The binder covers a surface of the DNA-binding transcriptional activator DecR where an exposed strand edge runs beside a helix. The strand offers backbone hydrogen bonds, while the helix presents nonpolar and aromatic side chains bordered by charged ones.

Target sequence: MIDKTDRKLLALLQQDCTLSLNELAEAVNLTSTPCWKRIKRLEEEGIILGKVALLDGDKLGLSLTAFVRIKTQQHSSQWYQNFVAQVESFPEVLSFYRMAGEFDYLMQVQVADMKSYDNFYKKLVSAVPGLLDVTSNFAMERIKSTTHLPL

Starting binder sequence: MSEEERGIRRVLTMTFREEDMEKAADEFFELAREMLRESPGYPISMEIRLRLIGDGLYEFRFEIRN

Co-folded model of the target and the binder:
Amino acid sequence: MIDKTDRKLLALLQQDCTLSLNELAEAVNLTSTPCWKRIKRLEEEGIILGKVALLDGDKLGLSLTAFVRIKTQQHSSQWYQNFVAQVESFPEVLSFYRMAGEFDYLMQVQVADMKSYDNFYKKLVSAVPGLLDVTSNFAMERIKSTTHLPL
Amino acid sequence: MSEEERGIRRVLTMTFREEDMEKAADEFFELAREMLRESPGYPISMEIRLRLIGDGLYEFRFEIRN
Repeated sequence: MIDKTDRKLLALLQQDCTLSLNELAEAVNLTSTPCWKRIKRLEEEGIILGKVALLDGDKLGLSLTAFVRIKTQQHSSQWYQNFVAQVESFPEVLSFYRMAGEFDYLMQVQVADMKSYDNFYKKLVSAVPGLLDVTSNFAMERIKSTTHLPL
Repeated sequence: MSEEERGIRRVLTMTFREEDMEKAADEFFELAREMLRESPGYPISMEIRLRLIGDGLYEFRFEIRN
């Protein structure tokens, strides 16, 4: 069960995971031991998934973002498992969702430029059995992109 | 008064049979990159679409608007 103290710890950690145990404990009015126990429980329960660095893709030359919508005739569990396994192997794919509605899948793709997208696109198309529609819309401006959940 | 929105829409389409998919993709992306390179300024929209349009017949479409 997630209480108010847990939510405050999670909010602090998702904003800055370099905070020390003492800093976290002080922020939620706990001593270090009970604070540490709460954080460990949140990790063990799988609420805290891990800690990673955040990177600026534009400064790394990865400046092209595309949103790709896919519609396919093939819906059998065998084709689904194979398709998902292939897409999961593509490092260019940042997120991948099975959708309800007009399209079956949505993914976010990050590459350097149109030439890189060309290379990725050929891999993607080869992986889509029974393809009906693959529509790529390119993001012209990144206005907001965050990993922060609204706690 | 806002500027008249007169954006130029340029469209590349290529129809091909499924067995020619790889060759069509190579050709389409070469033409699409040329079209983007010749574009005046930064586009306000850009879309690539691959669609089944008939029995074994596909269409690539690249649309760019400035």

All structures and binding outcomes here are computed, not measured. The binder's second strand pairs with the target's edge from Leu132 to Phe138, and its first helix lies against the target's helix from Met114 to Val125. The binder has 66 residues, so higher numbers always belong to the target. Each trial modifies the parent, the best design so far.

Trial 1 puts alanine in place of Arg33, which touches Met114 and Lys115 and forms a salt bridge with Asp118, and methionine in place of third-strand Tyr58, which hydrogen-bonds to the Leu131 backbone. Computed against the parent, the pair is negative for binding. Ala33 reaches only Met114 and Met58 rests on Leu132, so lost contacts at either site could be responsible.

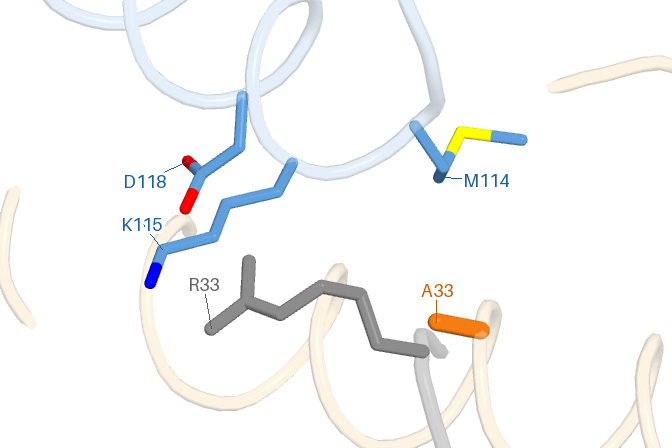
Alanine in place of Arg33 near Met114, Lys115 and Asp118, with the old side chain gray, the new one orange and target residues blue. Here and below, any dashes link polar atoms that lie close in one sampled model; the text follows the consensus of the predictions, so the two can differ.

Trial 2 puts arginine in place of Phe29, aspartate in place of Pro43, and isoleucine in place of both Leu50 and Arg51. Phe29 lies against Tyr117, Asp118 and Tyr121, Pro43 against Met140, and Leu50 against Val125 and Leu131; Arg51 grazes the target strand. This binder is a far weaker predicted hit than the parent. It cannot be placed reliably, perhaps because burying a charge at position 29 is costly.

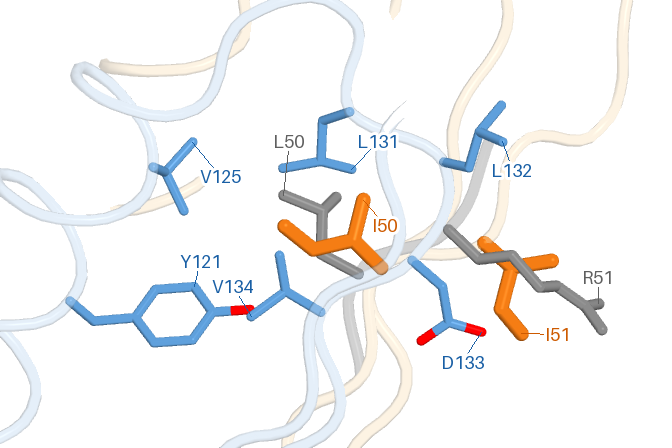
Isoleucine in place of Leu50 and Arg51, overlaid on the parent's pose near Val125, Leu131 and Asp133.

Trial 3 puts tyrosine in place of Leu52, which touches Leu132, and histidine in place of Tyr58, the partner of Leu131. Modelled binding moves sharply downward. Tyr52 keeps only its backbone bond to Leu132, the shorter His58 makes no lasting contact, and packing on Met114 and Val125 thins, suggesting a wider loosening.

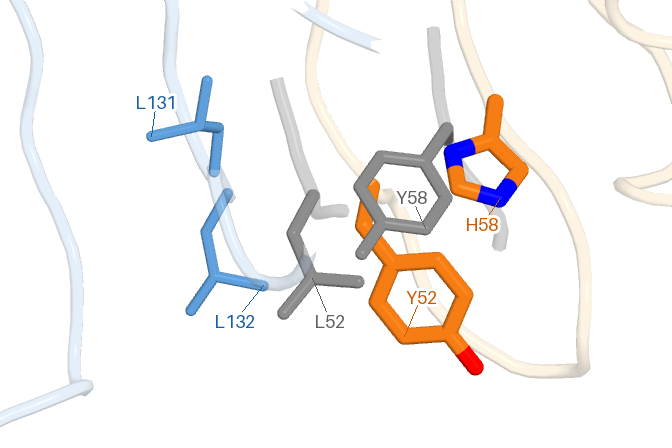
Tyrosine in place of Leu52 and histidine in place of Tyr58, near Leu131 and Leu132.

Trial 4 puts glutamate in place of Ala25, beside Lys122, and lysine in place of Leu50, against Val125 and Leu131. The computed effect on binding is strongly negative. Glu25 still meets Lys122, but Lys50 leaves its nonpolar partners to hydrogen-bond with Tyr121, probably a poor exchange.

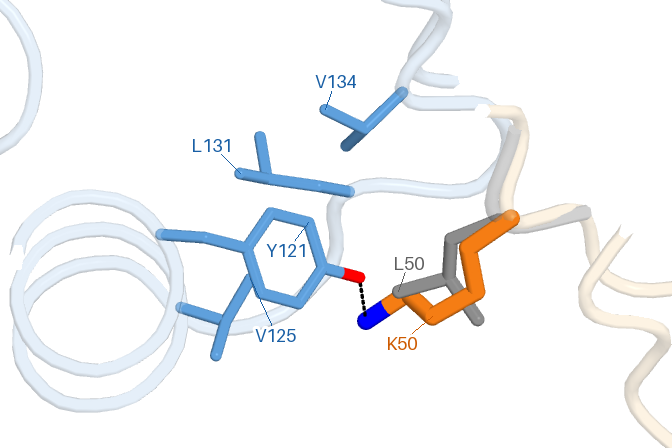
Lysine in place of Leu50, near Tyr121, Val125 and Leu131.

Trial 5 puts asparagine in place of that same Leu50, and valine in place of Arg51, which skims Leu132 and Asp133. The result is a far weaker predicted hit. Val51 touches Asp133, while Asn50, like lysine, turns to Tyr121. A hydrogen bond here seems not to repay the loss of hydrophobic packing.

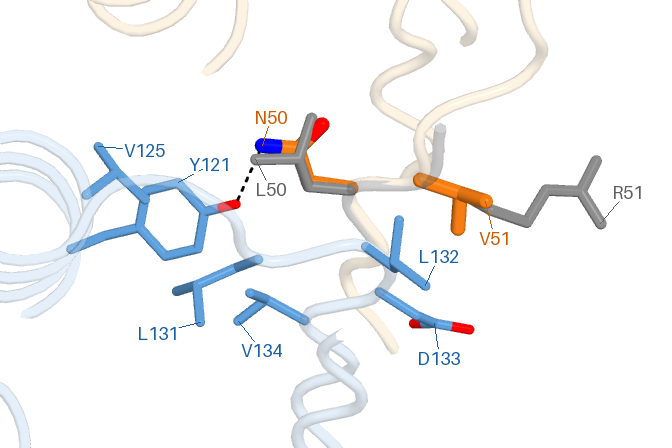
Asparagine in place of Leu50 and valine in place of Arg51, near Tyr121, Val125, Leu131 and Asp133.

Trial 6 puts histidine in place of Arg33, the salt-bridge partner of Asp118, and tyrosine in place of the lightly engaged Arg51. Per the model, binding moves downward. Tyr51 rests on Asp133, but His33 leaves Met114 and Lys115 and hardly reaches Asp118, which may leave the helix less well anchored.

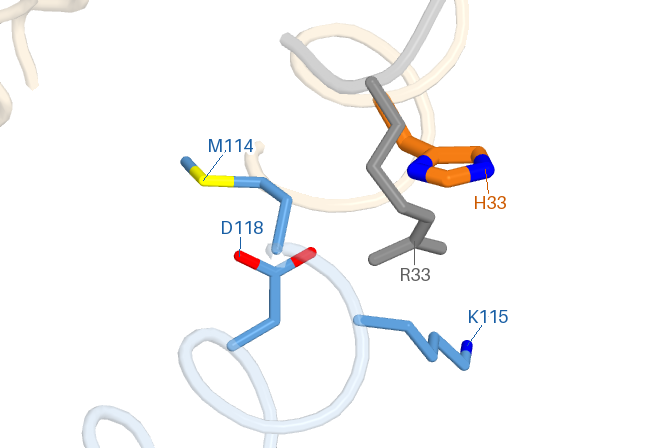
Histidine in place of Arg33, near Met114, Lys115 and Asp118.

Trial 7 puts valine in place of Leu52 and glutamate in place of Tyr58, which meet Leu132 and Leu131 respectively. Computed against the parent, this is strongly negative for binding. No dependable structure emerges, though every replacement of Tyr58 has accompanied a decline, hinting that its ring matters.

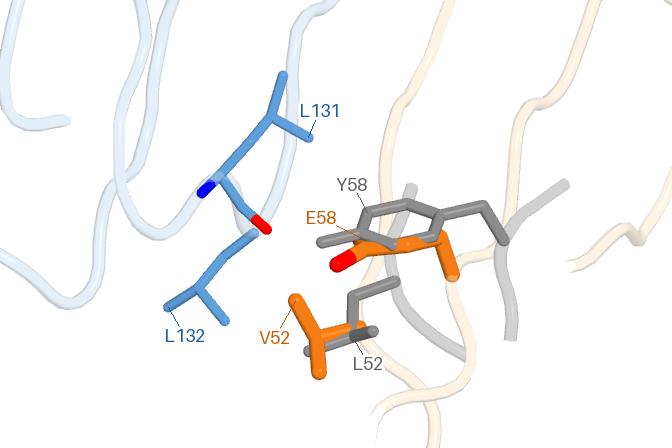
Valine in place of Leu52 and glutamate in place of Tyr58, overlaid on the parent's pose near Leu131 and Leu132.

Trial 8 puts tyrosine in place of Asp26, which pairs with Lys122, and serine in place of Arg49, which pairs with Asp133 and hydrogen-bonds to Thr135. This binder is a much weaker predicted hit. Its position is uncertain, but neither new side chain can form a salt bridge, a plausible cause.

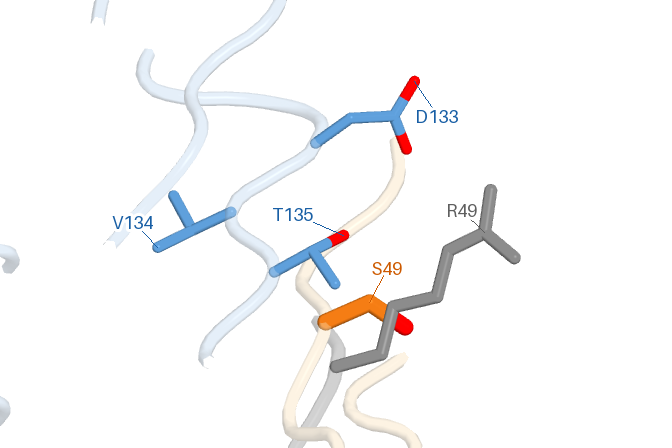
Serine in place of Arg49, near Asp133, Val134 and Thr135.

Trial 9 puts tyrosine in place of Phe29 and threonine in place of Ile48. Both original residues touch Tyr117 and Tyr121, and Ile48 also meets Met114 and Phe138. Modelled binding falls steeply. Neither newcomer reaches Tyr121, and the Thr48 side chain retains only Phe138, suggesting that this nonpolar centre accommodates hydroxyl groups or lost bulk poorly.

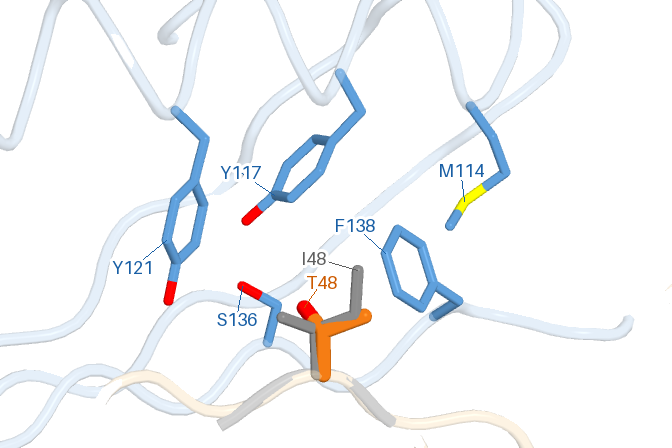
Threonine in place of Ile48, near Met114, Tyr117, Tyr121 and Phe138.

Trial 10 puts phenylalanine in place of Met21, on Val125, and glutamine in place of Glu47, which touches Thr135 and hydrogen-bonds to Asn137. The computed outcome is positive for binding, and this design becomes the parent. Phe21 keeps Val125, Gln47 keeps Thr135 without the hydrogen bond, and Arg51 settles onto Asp133. The rigid ring may cover Val125 better, but neither replacement is tested alone.

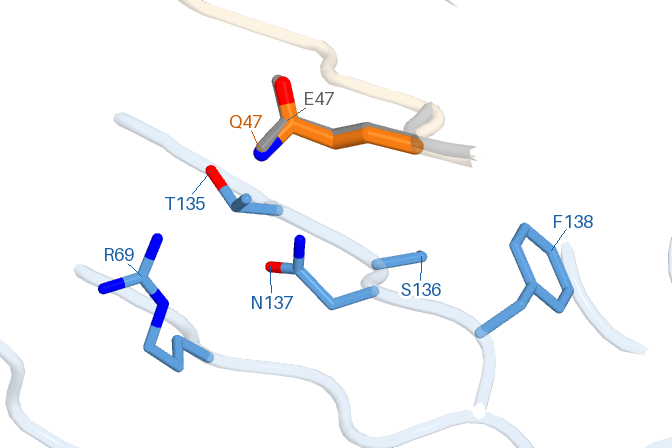
Glutamine in place of Glu47, near Arg69, Thr135 and Asn137.

Trial 11 puts isoleucine in place of Arg33, glycine in place of Ile44, lysine in place of Leu52 and leucine in place of Phe60. Arg33 spans Met114, Lys115 and Asp118, Ile44 brushes Met140, Leu52 meets Leu132, and third-strand Phe60 meets Tyr121. The binder is a stronger predicted hit, and all four carry forward. Ile33 gives up the salt bridge but, unlike alanine or histidine, holds both Met114 and Lys115, so packing may matter more there than charge. The other three preserve their contacts, leaving the gain itself unexplained.

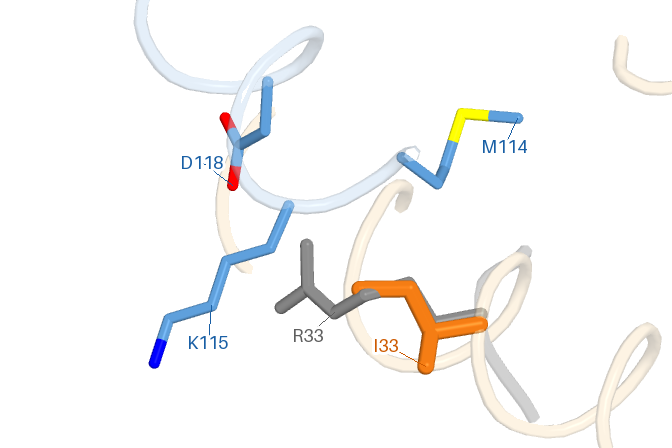
Isoleucine in place of Arg33, near Met114, Lys115 and Asp118.

Trial 12 puts aspartate in place of Tyr42, a loop residue on Met140, and leucine in place of Met46, on Met114 and Phe138. Modelled binding moves neither up nor down, and the parent stays. Asp42 disengages, while Leu46 keeps Phe138 and trades Met114 for Met140, suggesting some tolerance at this end.

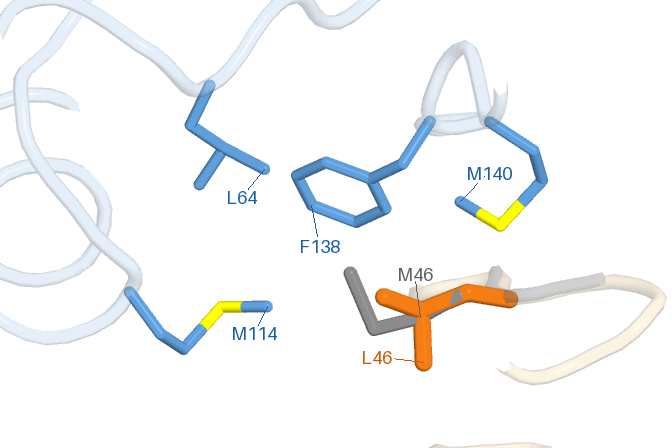
Leucine in place of Met46, near Met114, Phe138 and Met140.

Trial 13 puts leucine in place of Asp26, which pairs with Lys122 but lies near the like-charged Asp118, and phenylalanine in place of Met46, on Met114 and Phe138. The computed effect on binding is strongly negative. Without a trustworthy structure, the missing salt bridge and crowding by the ring both remain possible causes.

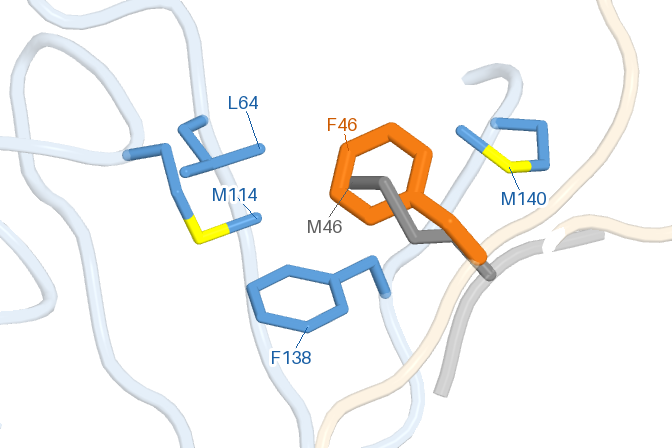
Phenylalanine in place of Met46, overlaid on the parent's pose near Met114, Phe138 and Met140.

Trial 14 puts leucine in place of Glu22, which grazes Lys122, and proline in place of Tyr42, on Met140. This binder is a stronger predicted hit and becomes the parent. Leu22 lies against Lys122, probably along its hydrocarbon stem. Pro42 has no stable target contact but might stiffen the loop, so either could contribute.

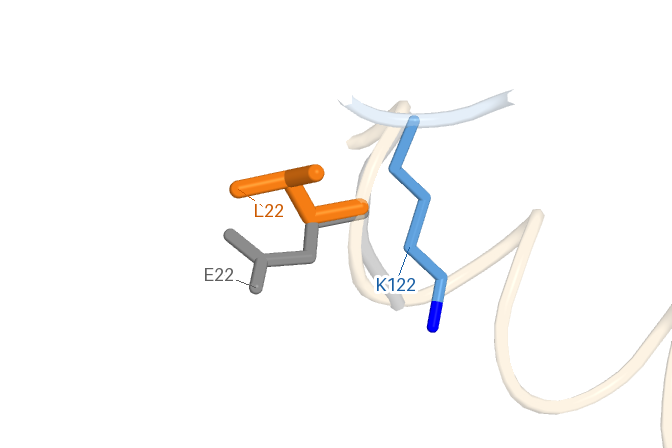
Leucine in place of Glu22, near Lys122.

Trial 15 puts isoleucine in place of both Phe29 and Leu36, leucine in place of Arg49 and phenylalanine in place of Arg51. The first two share Met114, with Phe29 extending to Tyr121, and both arginines meet Asp133. Modelled binding drops sharply. No reliable arrangement results; losing the central ring or the Arg49 salt bridge may explain why.

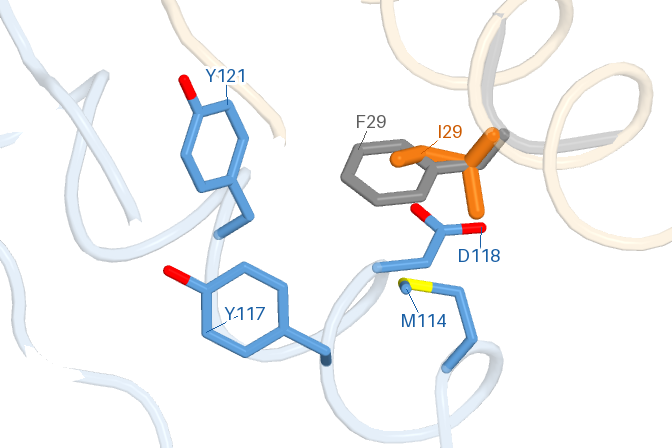
Isoleucine in place of Phe29, overlaid on the parent's pose near Met114, Tyr117, Asp118 and Tyr121.

Trial 16 puts leucine in place of both Phe29 and Met46, aspartate in place of Ser45 and methionine in place of Ile48. Ser45 only skims Met140, whereas the others cluster around Met114. Computed against the parent, the set is strongly negative for binding. The binder's placement is unresolved, but since Leu46 is tolerated in trial 12, suspicion falls on the reshaped centre or the added charge.

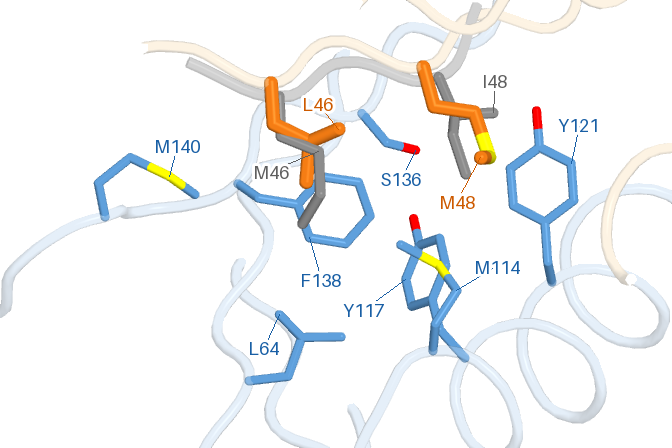
Methionine in place of Ile48 and leucine in place of Met46, overlaid on the parent's pose near Met114, Tyr121 and Phe138.

Trial 17 puts isoleucine in place of Glu3, which has no lasting target contact, and leucine in place of Arg51, on Asp133. The binder is a comparable predicted hit, and the parent stays. Leu51 also touches Asp133, so that contact apparently needs no positive charge.

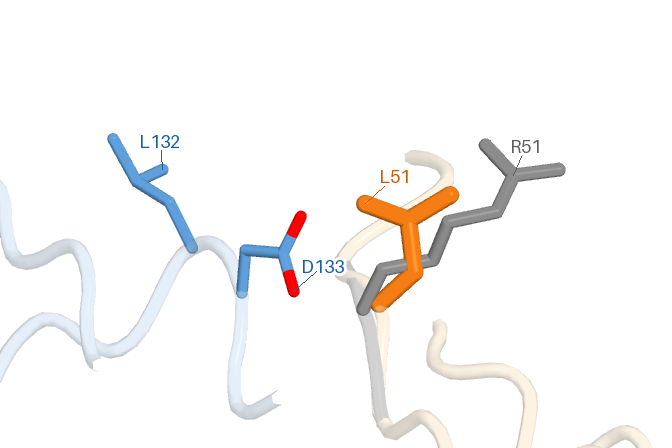
Leucine in place of Arg51, near Leu132 and Asp133.

The best design combines the replacements of trials 10, 11 and 14. Its interface is confidently modelled, and it is predicted to bind far better than the starting binder.

Final binder sequence: MSEEERGIRRVLTMTFREEDFLKAADEFFELAIEMLRESPGPPGSMQIRLRKIGDGLYELRFEIRN

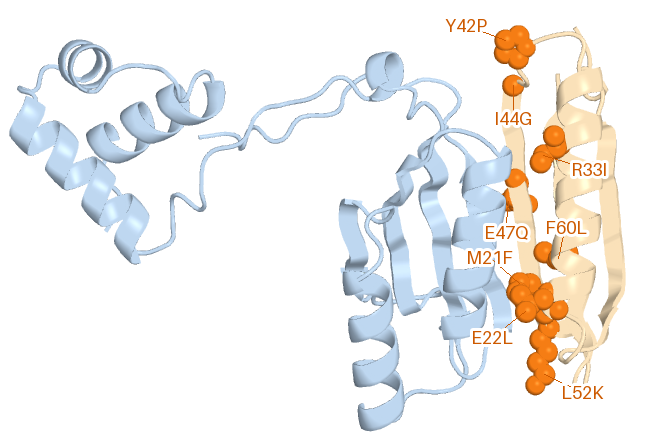
The final complex, with the target pale blue, the binder pale orange and side chains that differ from the start as orange spheres.

Against DecR, the predictions favor a binder strand whose backbone at positions 46, 48, 50 and 52 pairs with the target's edge, beside a closely fitted hydrophobic centre. Phe29 and Ile48 cover Met114, Tyr117 and Tyr121, Leu50 covers Val125 and Leu131, and methionine or leucine at 46 meets Phe138. Around that centre, they favor keeping Tyr58 against Leu131, an acidic residue at 26 for Lys122 and a basic one at 49 for Asp133. Nonpolar Phe21, Leu22 and Ile33 suit the target's helix, although each arrives with other replacements, and positions 42 and 51 allow more variety. The predictions disfavor designs that put polar side chains at 29, 48 or 50, reshape several central residues at once, or give up Tyr58 or the salt bridges of Asp26 and Arg49.